Mutating a minibinder against a Bet V I allergen

The target is a Bet V I allergen from Sordariomycetes.

Target sequence: MDKEKTHEVVRVIDAPVSEVWAIISAFGSERLWFPGVVKSSLDGFGIGAVRTLTFDNGTVVHERLEVADPQTHTIRYLILDGVPNTTNPRGTLRPNGIEGDKTEFSWSGASDWTDPSFKPVLAGILDEMFKGCMDAVAQKLK

Starting binder sequence: MKKIKFYKKIVKFFLYTDFGSIFVSILFLLQLVETGEITAQELIDFLEEQKKKNGGKYKKLFDAVIDFLKNKIKKQ

Nothing here has been tested at the bench: all structures and all effects on binding are computed predictions.

The starting binder is the first incumbent, meaning the best design so far. In its second helix, F23 rests against target I125, E128 and M129, and S25 hydrogen-bonds to target N57. Would the F23M, S25Y variant outcompete it?

Result: No, it is predicted to lose. M23 keeps I125 and M129 but leaves E128, while Y25 lies against N57 and hydrogen-bonds to target D56. Binder L30 and Q31 lose contacts with the target loop spanning D81 to P84, so the larger tyrosine may shift the helix, though either mutation could be responsible.

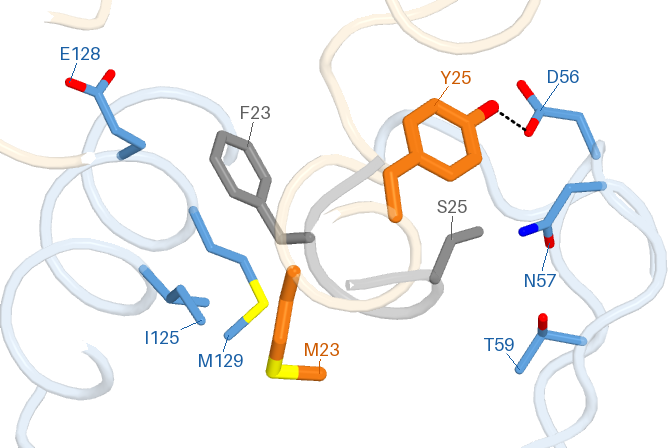
F23M and S25Y near target D56, N57, I125, E128 and M129, with old side chains gray, new ones orange and target residues blue. Here and below, any dashes link polar atoms that lie close in one sampled model; a bond that most other predictions lack is treated as absent in the text.

On the same helix, F19 lies against target E128, M129 and G132, and L30 against target P84 and F118. How does binding shift, if at all, with F19L and L30G?

Result: Predicted binding shifts downward, and no reliable bound arrangement emerges. Glycine removes a hydrophobic side chain and tends to destabilize helices, a plausible cost that cannot be separated from that of F19L.

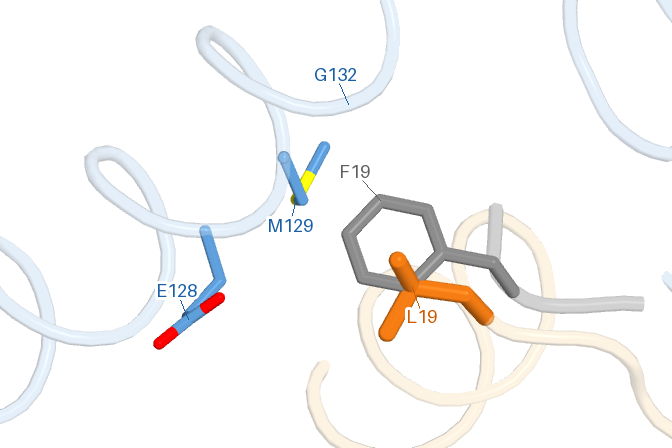
F19L with target E128, M129 and G132.

Binder T17, in the loop before the second helix, only grazes target D56 and N57. If we swap in T17A, does the binder hold on any differently?

Result: Not really; the modelled hold is about the same, and the incumbent stays. A17 still brushes D56, suggesting that the threonine hydroxyl contributes little.

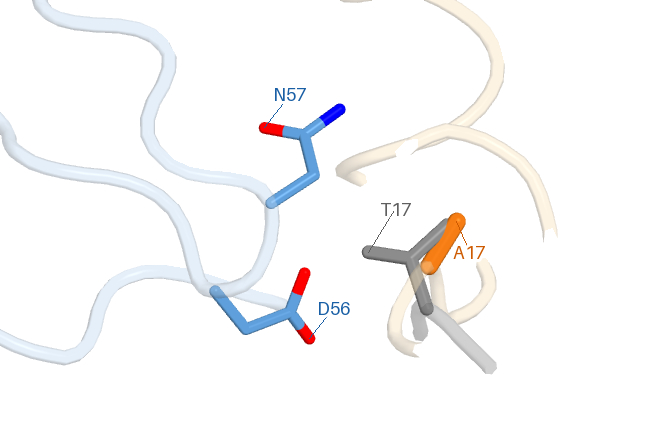
T17A with target D56 and N57.

F13, in the binder's first helix, touches target N57, while V24, in the second, sits on target strand residues F55 and T59. Do F13L and V24A improve binding?

Result: No, they make predicted binding far worse, with no dependable placement on the target. Alanine may leave a gap over F55, although the pair does not isolate that effect.

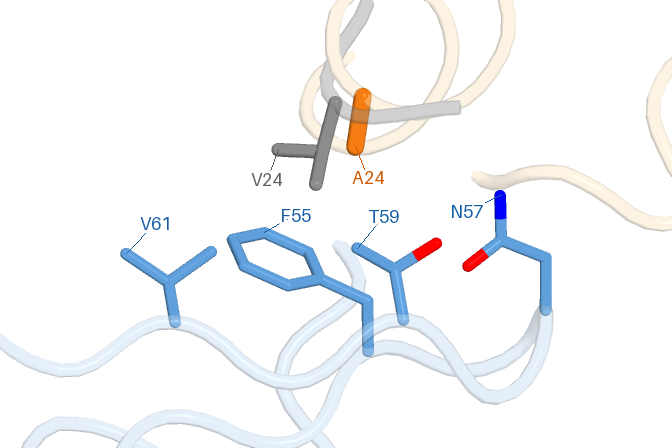
V24A with target F55, N57, T59 and V61.

Near the start of the second helix, binder F19 covers target E128, M129 and G132, and S21 hydrogen-bonds to target D56. How do F19R and S21Y alter the interaction?

Result: The computed interaction is diminished. R19 gives up the phenylalanine's packing and makes a backbone-to-backbone hydrogen bond with target G36. Y21 leaves D56 for target P35 and G132, bonding to the latter's backbone. These contacts apparently do not repay the lost ones.

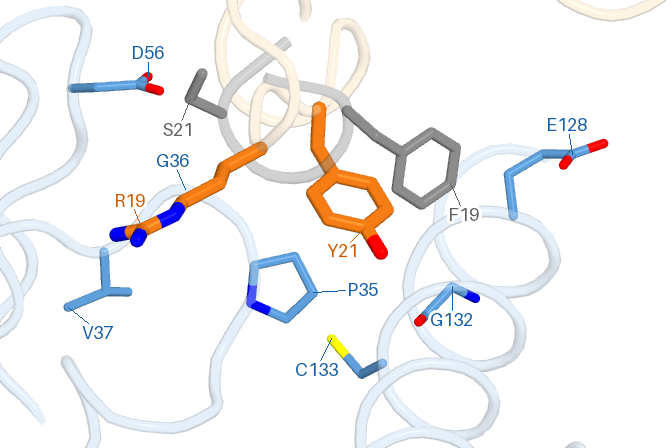
S21Y and F19R with target P35, G36, D56, E128 and G132.

Binder G20 lies just within reach of target P35 and F55, while L30 rests on target P84 and F118. Are G20Y and L30A a gain or a loss?

Result: Seemingly a loss in predicted binding, and the binder's position becomes uncertain. Tyrosine may be too large for the space at 20, or alanine too small to cover the hydrophobic patch at 30.

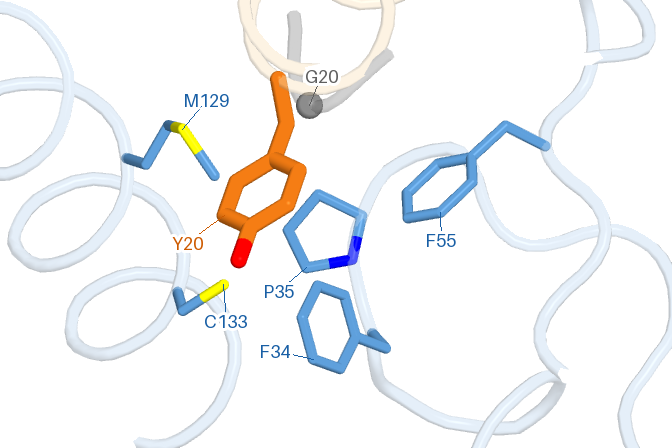
G20Y with target F34, P35, F55 and M129.

The binder's loop residue D18 touches target G36 and sits near the like-charged target D56. L27, midway along the second helix, leans on target P84. Would the D18E, L27D variant outcompete the incumbent?

Result: No, it is predicted to lose heavily, and no convincing complex forms. Glutamate retains the negative charge at 18, while aspartate brings a charge into largely hydrophobic surroundings, where shedding water is probably costly.

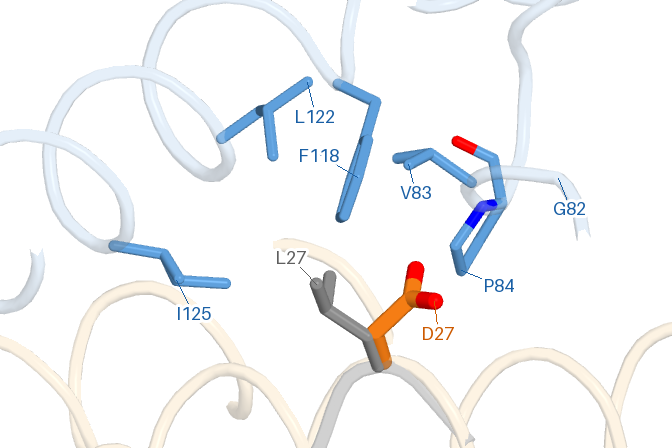
L27D, laid onto the earlier design's pose, with target P84, F118, L122 and I125.

D18S instead removes the binder's charge beside target G36 and D56. How does binding shift when it accompanies L27D, again replacing the leucine on target P84?

Result: Predicted binding shifts sharply downward, again without a trustworthy placement. The outcome is similar whether position 18 is charged or neutral, which points to the shared L27D, though it is never tried alone.

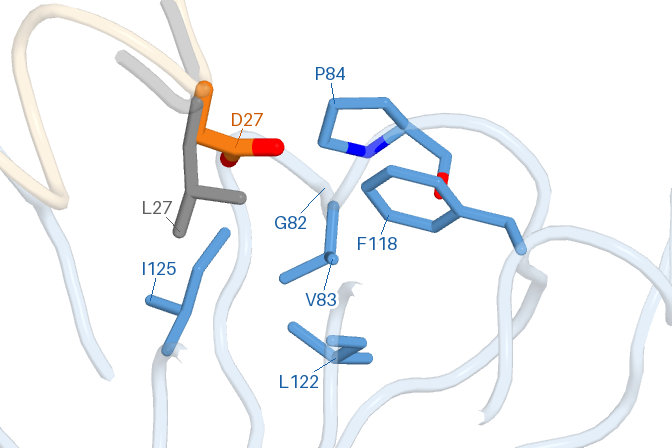
L27D, laid onto the earlier design's pose, with target V83, P84, F118 and L122.

Binder F13 touches target N57, whereas T35, at the far end of the second helix, makes no lasting contact. If we swap in F13L and T35K, does the binder hold on any differently?

Result: Yes, it is predicted to hold on better, and this variant becomes the incumbent. L13 only skims N57 and K35 has no regular partner, so the contacts do not explain the gain. F13L's presence here does make V24A the likelier cause of their earlier joint loss.

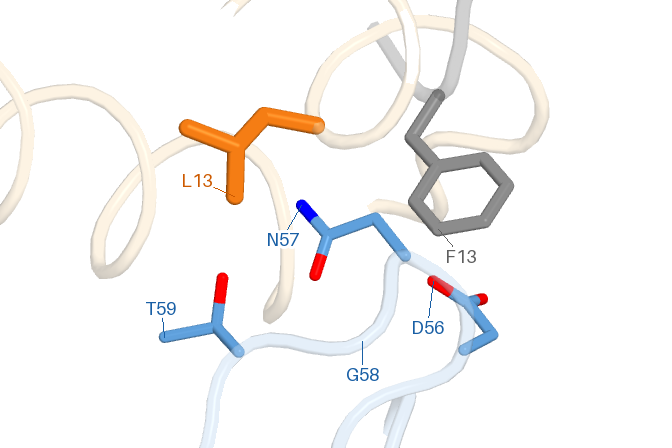
F13L with target D56, N57, G58 and T59.

Binder F23 meets I125, E128 and M129 on a target helix, and L30 meets target P84 and F118. Do F23L and L30V improve binding?

Result: Yes, predicted binding improves, and both are carried forward. L23 keeps E128 and M129, V30 keeps both partners, and binder L27 now reaches target L122, although binder D18 and Q31 lose hydrogen bonds to the target backbone. Somewhat smaller hydrophobic side chains may let the helix settle more snugly; neither mutation can take sole credit.

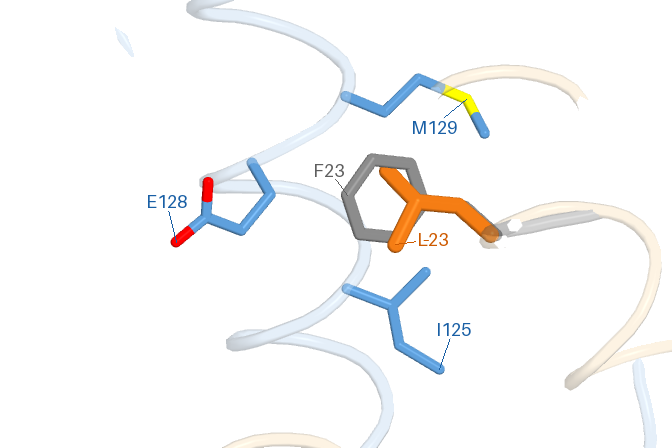
F23L with target I125, E128 and M129.

Binder T17 still grazes target D56 and N57. E34, late in the second helix, lies against target P84 and hydrogen-bonds to the backbone of target N85. How do T17A and E34N alter the interaction?

Result: The modelled interaction is enhanced, and both join the incumbent. A17 remains peripheral, while N34 leaves P84 and hydrogen-bonds to N85. A short, neutral amide may suit this loop better than glutamate. T17A's earlier neutrality points toward E34N, though that comparison used a different incumbent.

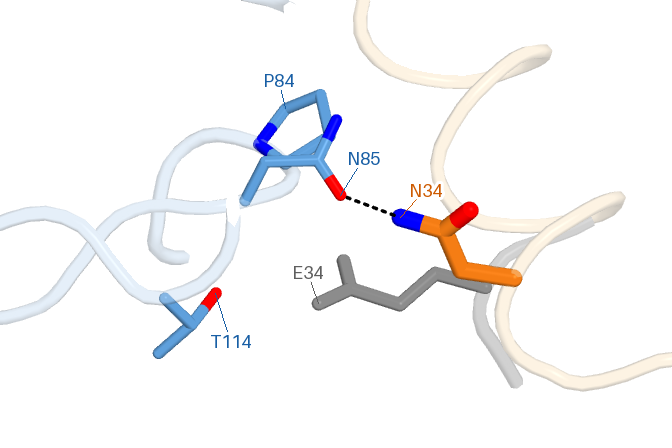
E34N with target P84, N85 and T114.

In the binder's fourth helix, V65 rests on target V121. Is V65T a gain or a loss?

Result: Seemingly a loss for computed binding. T65 scarcely reaches V121, and binder S25 loses a hydrogen bond to target T59. Threonine resembles valine in shape but replaces a methyl with a hydroxyl, probably a poor match for a hydrophobic partner.

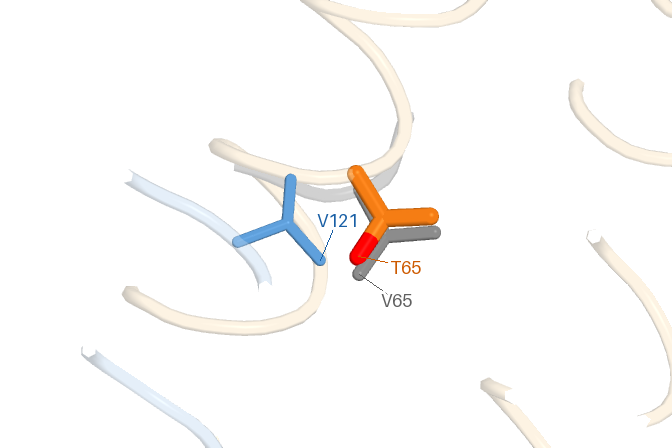
V65T with target V121.

One turn earlier, binder L61 touches target I125. Would the L61V variant outcompete the incumbent?

Result: Plausibly not; the predictions are evenly matched, so leucine stays. V61 still meets I125, and contacts gained elsewhere come with others lost. Either hydrophobic side chain seems adequate.

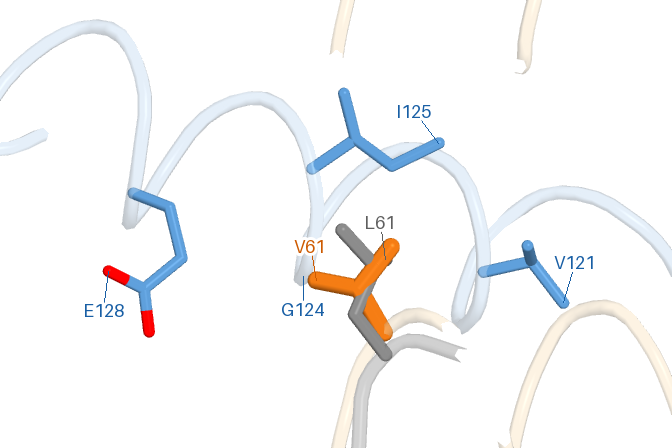
L61V with target V121, G124, I125 and E128.

Binder G20 has no side chain and only lightly touches target P35 and F55. How does binding shift with G20N?

Result: Predicted binding shifts upward, and G20N enters the incumbent. N20 nestles against P35 and hydrogen-bonds to its backbone, while binder L23 picks up target I125. Asparagine appears to fill unused space and supply a polar partner without tyrosine's bulk. As the only mutation, it earns the credit.

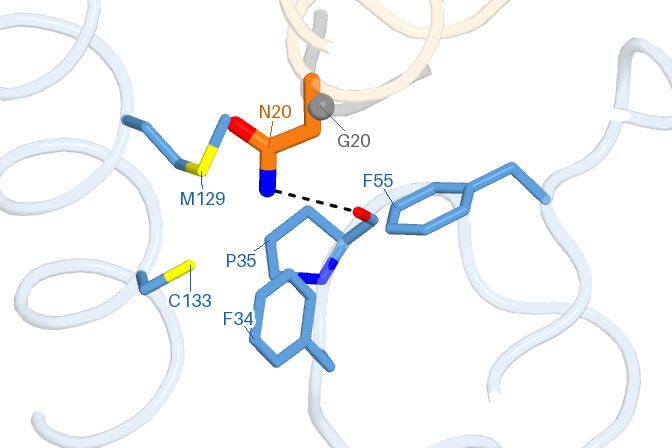
G20N with target F34, P35, F55 and M129.

Binder S21 now touches target F55, hydrogen-bonds to target D56 and makes a backbone hydrogen bond to target N57. V24 sits on target F55 and T59. If we swap in S21P and V24F, does the binder hold on any differently?

Result: Yes, its predicted hold is much weaker. P21 touches target G36, F55 and N57 and keeps the backbone bond, but loses the bond to D56. F24 keeps F55 and trades T59 for target V61 and M129. Binder D18 and N20 both lose packing against target P35, suggesting that the ring, the proline or both displace this end of the helix.

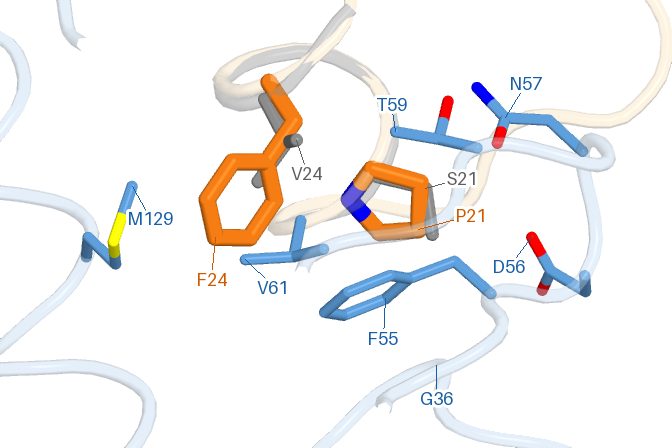
S21P and V24F with target G36, F55, D56, N57, V61 and M129.

Binder S25 hydrogen-bonds to target N57 and T59, and F68, in the fourth helix, lies against target S117 and F118. Do S25A and F68Y improve binding?

Result: No, they are predicted to be roughly neutral, and neither is kept. A25 loses the serine's hydrogen bonds, while Y68 keeps its packing and adds bonds to target N85 and D115. The effects may cancel, or both may be small.

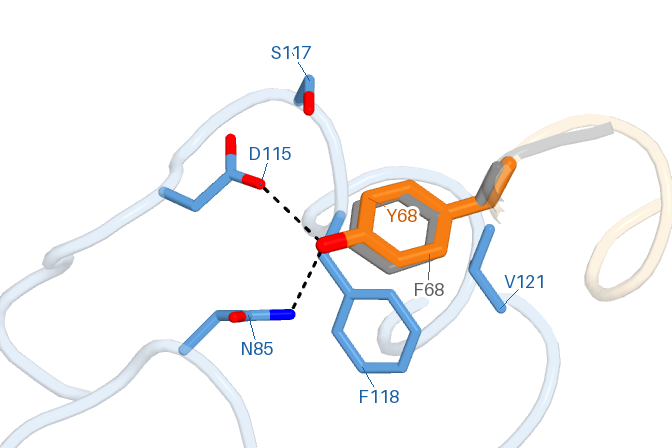
F68Y with target N85, D115, S117 and F118.

The best design overall carries F13L, T17A, G20N, F23L, L30V, E34N and T35K. It is predicted to bind far better than the start, with a confidently modelled interface.

Final binder sequence: MKKIKFYKKIVKLFLYADFNSILVSILFLVQLVNKGEITAQELIDFLEEQKKKNGGKYKKLFDAVIDFLKNKIKKQ

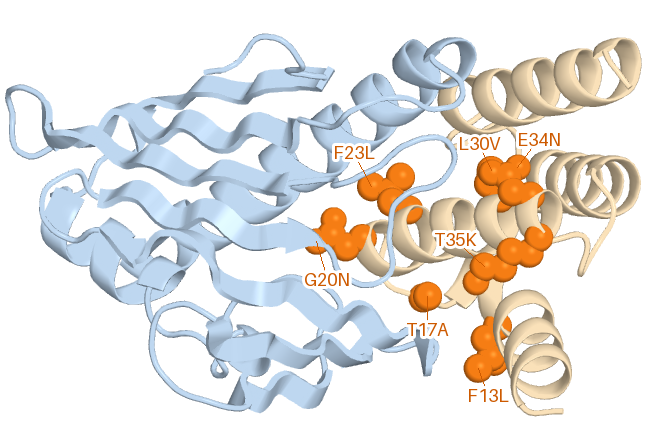
The whole final complex, with the target pale blue, the binder pale orange and side chains that differ from the start as orange spheres.

Against this target, the predictions favor a second helix with a medium-sized hydrophobic face: binder L23 on target I125, E128 and M129, V24 on F55 and T59, L27 among P84, F118, L122 and I125, and V30 on P84 and F118. The fourth helix supports it, with leucine or valine at 61, valine at 65 and an aromatic ring at 68.

Around that core, they favor small or medium polar side chains: binder N20 bonding to target P35's backbone, S21 to D56, S25 to N57 and T59, Q31 to D81's backbone and N34 to N85.

The predictions disfavor threonine at binder position 65. With less certainty, because these mutations come in pairs, they also disfavor aspartate at 27, glycine or alanine at 30, alanine or phenylalanine at 24, tyrosine at 20 or 25, and replacing F19 or S21 with the residues tried.